Target, coenzyme PQQ synthesis protein D (PqqD) from Cyanophyceae: MTSSLKLQIPDHIVYQDIDGELVLLDLNQGVYYGLKDVGKRCWELIAENHDRAGIIEAVAQEYDVSPELLISDLDALFADFTSKGLVTIAE

Starting nanobody (VHH): QVQLVETGGGLVQAGGSLRLSCAASGSTFIGYYFGWFRQAPGKEREFVATIRWLFGATYYADSVKGRFTISRDNGKNMVYLQMHSLKPEDTAIYYCAAGQGVRPRGPEEYDYWGQGTQVTVSS

Predicted structure:
């Protein structure tokens, strides 16, 4: 019963992989963030235009984690990205 | 700007159990590993255990495997170290630490540290 949630990266968030860490810079606020491991992977999938269901499916194939924990932790991650203004909800 | 506060240390008899808690506050720490280190008098700070916040993967020093369990509580921003079968050799100040490395084992891989809590195991 979940609508297809899709996240978008605003134009003012720039990012680059530096030595295995994905560095995000918010050009409006002058703040940067670093992502590694699962957070980096989720960001890459968002940048490739995957929706929530696609990201969950991809992460489930790549990480050894129960489905319940995977979903709850990923939703917390998406909420964190949104609260920081790193992504917005599309459609 | 993560702040870490340890609690739960104390005096316990050999073979006993103790549970340490680490309260985390401040910035979001979803991408962090949270670790426990310990330091006995006259020794270097040594790795005990670490947990990846996302998905809860755990890693332990060989000396504590099977006796210690690290865990987290997302709703309370808490990390725990449950210690069983304690030995006099486990006596140390235990520190909670947080860092963004991948499976960081060295103390230099951790950016934030608590003040420490004393664990004393008597024979």

The site on PqqD was largely helical, taking in Val38, Gly39, Val59 and much of the stretch from Leu69 to Lys84. A strand supplied Tyr33 to Leu35, and loops added Lys36, Asp37, Tyr63, Val65 and Leu86. Numbering runs sequentially along each chain, without an antibody scheme.

All structures and binding effects described here were computed, not measured. Each variant was compared with the baseline, the best design up to that point. The first baseline was the starting nanobody, which could not be placed reliably on the target.

## Variant 1

In the binder's CDR2, leucine 54 was changed to valine. The leucine had no assignable contacts. The variant ranked lower, and it too lacked a reliable pose, so the cost of the shorter side chain could not be traced.

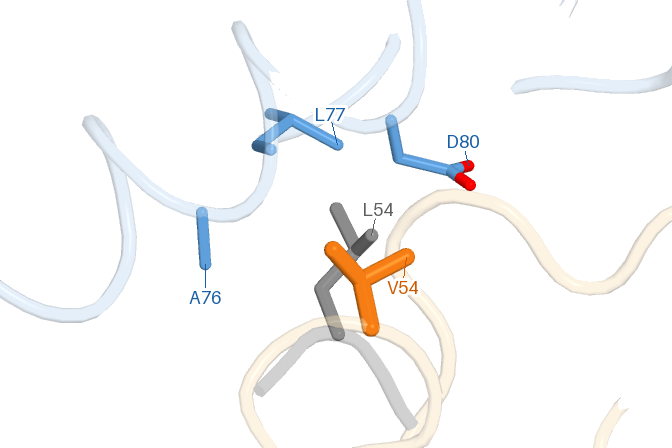
Leucine 54 to valine with target Ala76, Leu77 and Asp80, the old binder overlaid on the new pose (old side chain gray, new orange, target residues blue). Throughout, dashed lines are the polar contacts of just the one model drawn; the description keeps to bonds found in a majority of the models.

## Variant 2

The next swap was phenylalanine 55 to glutamate, at a CDR2 residue with no established partner. The calculation disfavored it. An aromatic ring had given way to a negative charge, but no dependable complex emerged to explain the result.

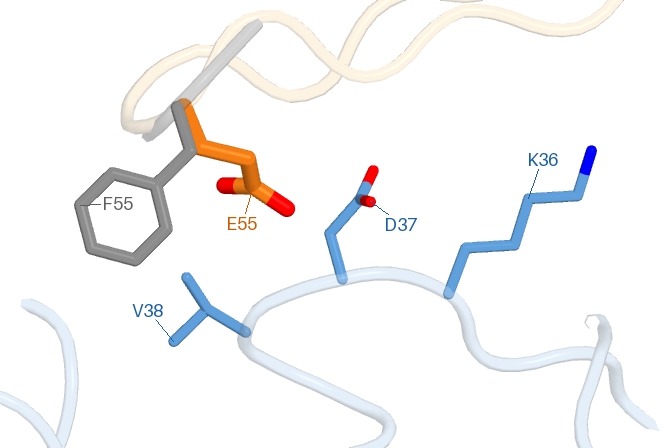
Phenylalanine 55 to glutamate with target Lys36, Asp37 and Val38, the old binder overlaid on the new pose.

## Variant 3

Phenylalanine 55 to tyrosine added a hydroxyl to the same ring, whose contacts were unknown. This variant underperformed in silico and its placement stayed uncertain. Keeping an aromatic ring was evidently not enough.

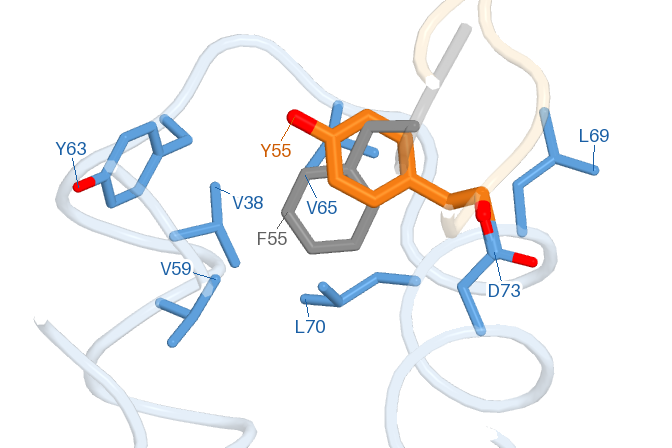
Phenylalanine 55 to tyrosine with target Val38, Val59, Tyr63 and Leu70.

## Variant 4

Phenylalanine 55 to leucine replaced the unplaced ring with a branched aliphatic group. The swap was expected to hurt. No firm pose appeared, but hydrophobicity alone did not seem to substitute for phenylalanine.

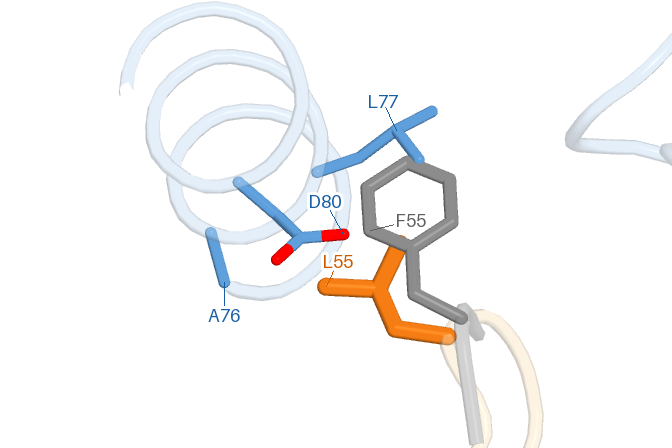
Phenylalanine 55 to leucine with target Ala76, Leu77 and Asp80, the old binder overlaid on the new pose.

## Variant 5

In CDR3, glutamine 100 to arginine altered a residue with no defined contacts. The design ranked lower. Although PqqD is acidic, the added positive charge brought no settled binding mode.

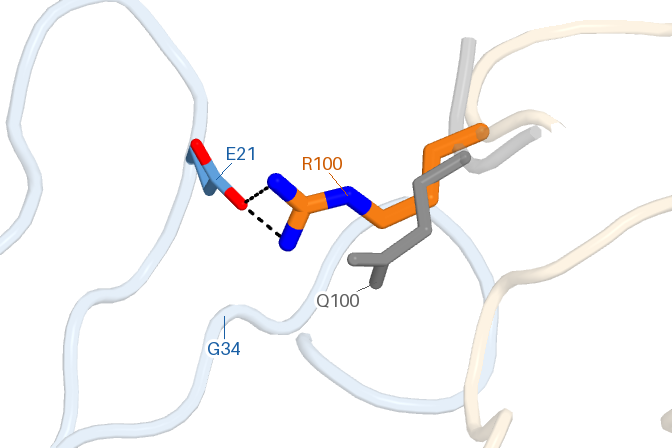
Glutamine 100 to arginine with target Glu21 and Gly34.

## Variant 6

Threonine 28 to leucine in CDR1 was paired with leucine 54 to arginine. Neither original residue had a known partner. The pair was disfavored by the calculation, and the unresolved pose gave no grounds for blaming either swap.

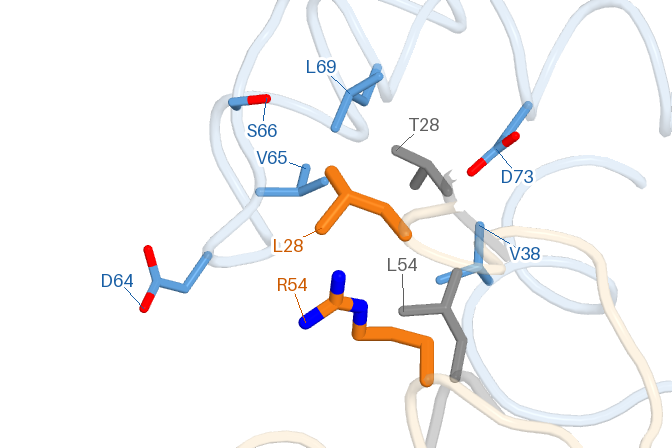
Threonine 28 to leucine and leucine 54 to arginine with target Val38, Asp64 and Asp73, the old binder overlaid on the new pose.

## Variant 7

Leucine 54 to arginine and phenylalanine 55 to serine made neighboring CDR2 residues polar, both previously without assignable contacts. The result underperformed in silico and again had no trustworthy pose. Loss of hydrophobic surface was one possible cause.

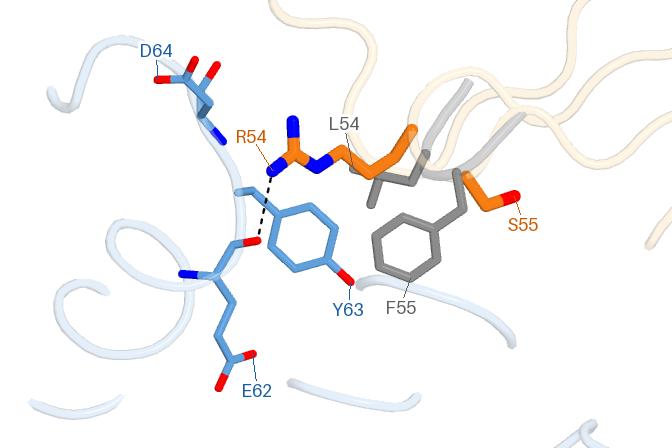
Leucine 54 to arginine and phenylalanine 55 to serine with target Glu62, Tyr63 and Asp64, the old binder overlaid on the new pose.

## Variant 8

Phenylalanine 55 to alanine cut this side chain, still without known partners, back to a methyl group. A lower rank followed. The complex remained ill defined, though the result suggested that the ring was useful.

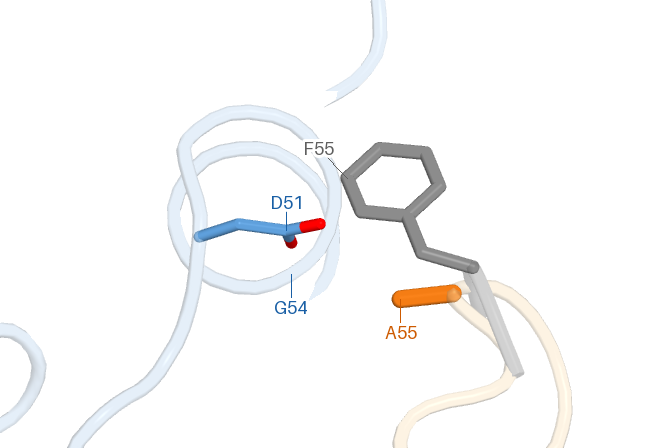
Phenylalanine 55 to alanine with target Asp51 and Gly54, the old binder overlaid on the new pose.

## Variant 9

This variant combined arginine 52 to tyrosine, phenylalanine 55 to aspartate and glutamine 100 to tyrosine, all at positions with undetermined contacts. Together they were expected to hurt. They made the binder more negative against an acidic target, but without a credible pose their effects could not be separated.

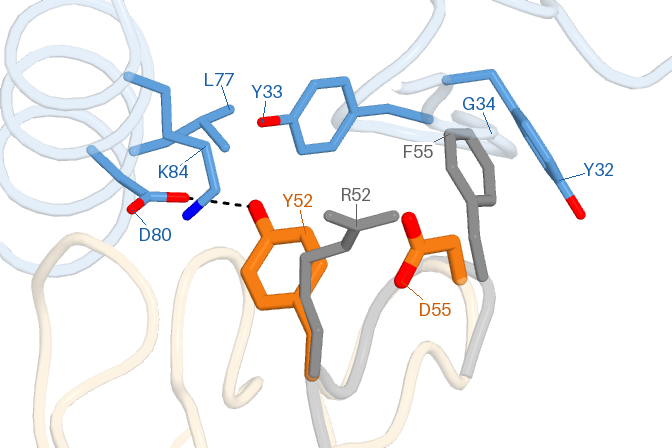
Arginine 52 to tyrosine and phenylalanine 55 to aspartate with target Tyr33, Leu77, Asp80 and Lys84, the old binder overlaid on the new pose.

## Variant 10

Phenylalanine 55 to valine put a small, β-branched group in place of the unplaced ring. The calculation disfavored this swap and found no reliable pose. Like the other replacements, valine may have lacked the flat, wholly nonpolar surface of phenylalanine.

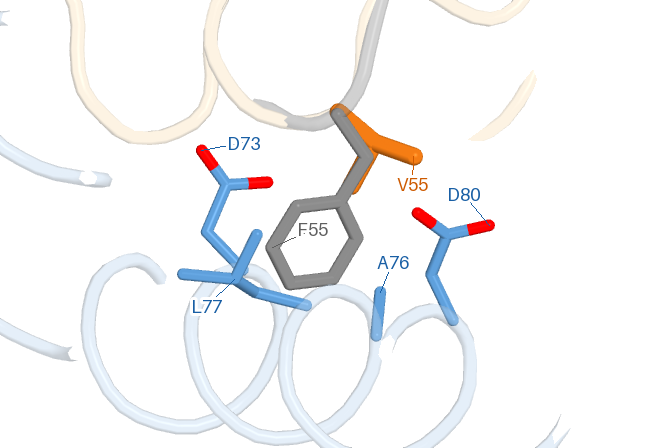
Phenylalanine 55 to valine with target Asp73, Ala76, Leu77 and Asp80, the old binder overlaid on the new pose.

## Variant 11

Phenylalanine 55 to leucine was joined with glutamine 100 to arginine, neither position having defined contacts. The combination ranked lower, as each swap had alone, and its pose was uncertain. The starting sequence remained the baseline.

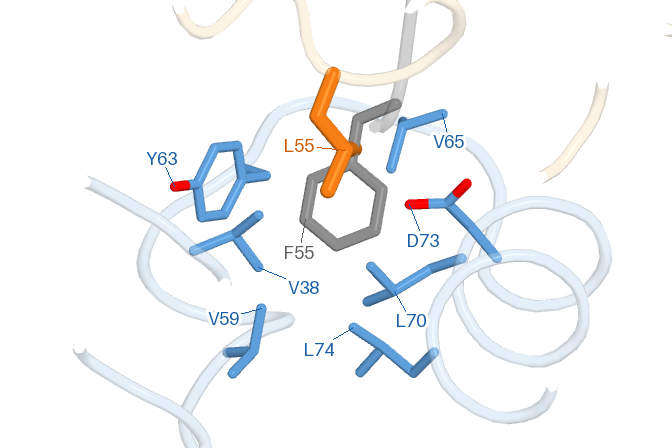
Phenylalanine 55 to leucine with target Val38, Val59, Tyr63 and Leu74.

## Variant 12

Threonine 28 to tryptophan and glycine 31 to leucine enlarged CDR1 residues that had no known partners. The variant outperformed the baseline in silico by a wide margin and replaced it.

A well-defined pose now appeared. The binder's Trp28 lay against target Tyr33, Leu35, Asp80, Phe81, Lys84 and Leu86, while its Leu31 met target Leu77. The broad indole probably suited this mostly hydrophobic patch between strand and helix, and leucine offered nonpolar surface that glycine lacked. Neither swap was tested alone, so the credit belonged to the pair.

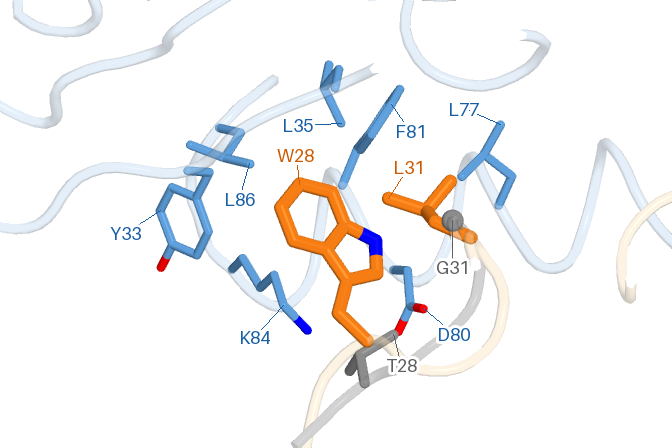
Threonine 28 to tryptophan and glycine 31 to leucine with target Tyr33, Leu35, Leu77, Phe81 and Leu86.

## Variant 13

The swaps were isoleucine 30 to threonine, leucine 31 to arginine and leucine 54 to tryptophan. In the baseline, Ile30 rested on target Ala76, Leu31 on Leu77, and Leu54 on Val38 and Asp73.

The variant ranked far lower and was dropped. The defined pose was lost. Polar groups at positions 30 and 31 may have matched the helix's nonpolar side chains poorly, and tryptophan may have been too bulky at 54, but no single cause was isolated.

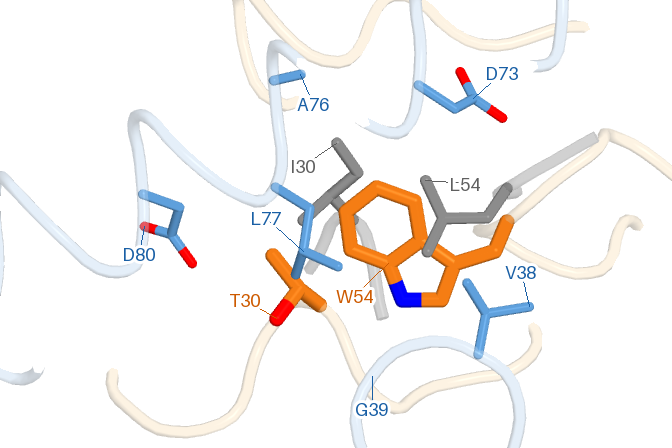
Isoleucine 30 to threonine and leucine 54 to tryptophan with target Val38, Asp73, Ala76 and Leu77.

## Variant 14

Leucine 54 to isoleucine moved the branch point of a side chain that contacted target Val38 and Asp73. The calculation strongly favored this swap, and it was carried forward.

Ile54 kept those partners and also reached target Leu77, while the binder's Ile30 gained contact with Asp73. Because leucine and isoleucine are isomers, the predicted gain probably came from a better fit in shape. Branching alone seemed insufficient, since the shorter valine had ranked lower, although that was in the starting sequence.

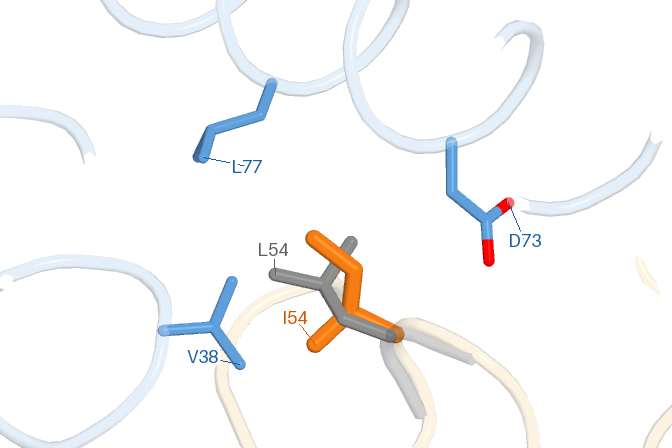
Leucine 54 to isoleucine with target Val38, Asp73 and Leu77.

## Variant 15

Tryptophan 28 to threonine was combined with glutamine 100 to arginine. Trp28 had covered target Tyr33, Leu35, Phe81, Lys84 and Leu86, and Gln100 had formed a hydrogen bond to the backbone of target Gly34.

This design underperformed badly in silico, leaving variant 14 as the baseline. Thr28 only grazed target Asp80, Arg100 traded the backbone bond for a salt bridge to target Glu21, and Ile30 lost its contact with Asp73. The new charge pair apparently could not offset the lost packing. Removing the indole was a plausible main cause, but arginine 100 had also been disfavored alone.

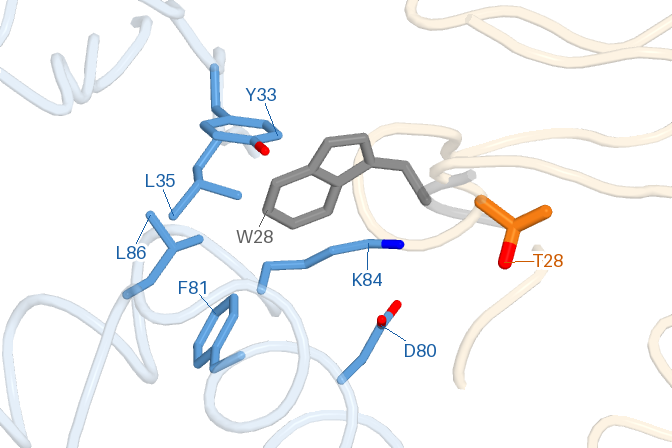
Tryptophan 28 to threonine with target Tyr33, Leu35, Phe81, Lys84 and Leu86.

## Variant 16

Phenylalanine 29 to leucine and phenylalanine 34 to tyrosine in CDR1 accompanied glycine 56 to glutamate in CDR2. Neither phenylalanine had touched the target consistently, and Gly56 had only brushed target Leu69.

The swaps together were expected to help, and the variant became the baseline. Glu56 settled against Leu69, presumably through the methylene part of its side chain. The binder's Leu29 and Tyr34 made no persistent target contact, though they could have influenced loop shape. The gain could not be assigned to one swap.

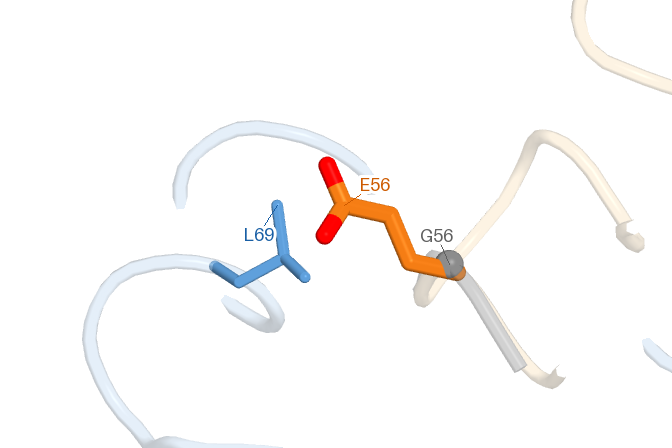
Glycine 56 to glutamate with target Leu69.

## Final design and target preferences

Variant 16 was the best design overall, ranking far above the start with a confidently predicted interface. It carried the swaps of variants 12, 14 and 16.

Final sequence: QVQLVETGGGLVQAGGSLRLSCAASGSWLILYYYGWFRQAPGKEREFVATIRWIFEATYYADSVKGRFTISRDNGKNMVYLQMHSLKPEDTAIYYCAAGQGVRPRGPEEYDYWGQGTQVTVSS

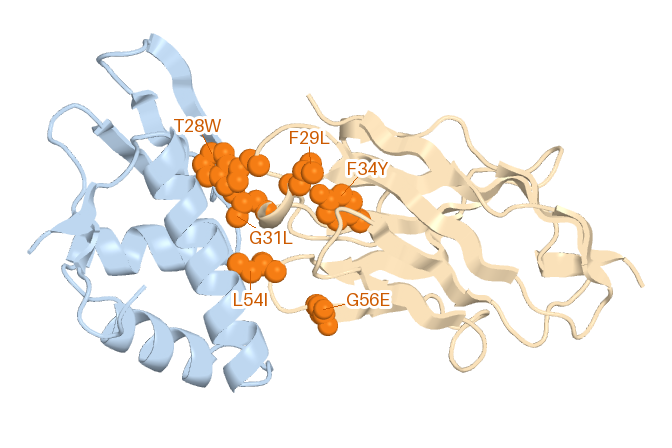
The final complex, with the target pale blue, the binder pale orange and side chains that differ from the start as orange spheres.

The predictions favored hydrophobic side chains on both sides of the target helix bearing Asp73 and Leu77. In CDR1, a large aromatic, Trp28, covered the patch around target Tyr33, Leu35, Phe81 and Leu86. The aliphatic Ile30 and Leu31 lay on the helix itself, both meeting Leu77. In CDR2, isoleucine was preferred at 54, between target Val38 and Leu77. Phe55 sat among target Val38, Val59, Tyr63, Val65, Leu70 and Leu74, with a backbone hydrogen bond to Asp73. This mostly nonpolar pocket might explain why every replacement ranked lower, although all were tried before a reliable pose existed.

Polar groups completed the modelled interface. The binder's Arg52 and framework Arg72 formed salt bridges with target Asp37 and Asp73, respectively. Binder Ser27, Tyr33 and Gln100 hydrogen-bonded to target Lys84, Asp37 and the Gly34 backbone, in that order, and Glu56 lay on target Leu69.

The calculations argued against replacing Phe55 or placing arginine at 100. With less certainty, because these swaps came in combinations, they also disfavored a small residue at 28, polar residues at 30 and 31, and arginine or tryptophan at 54. Well-fitted nonpolar packing appeared to serve this site better than added positive charge.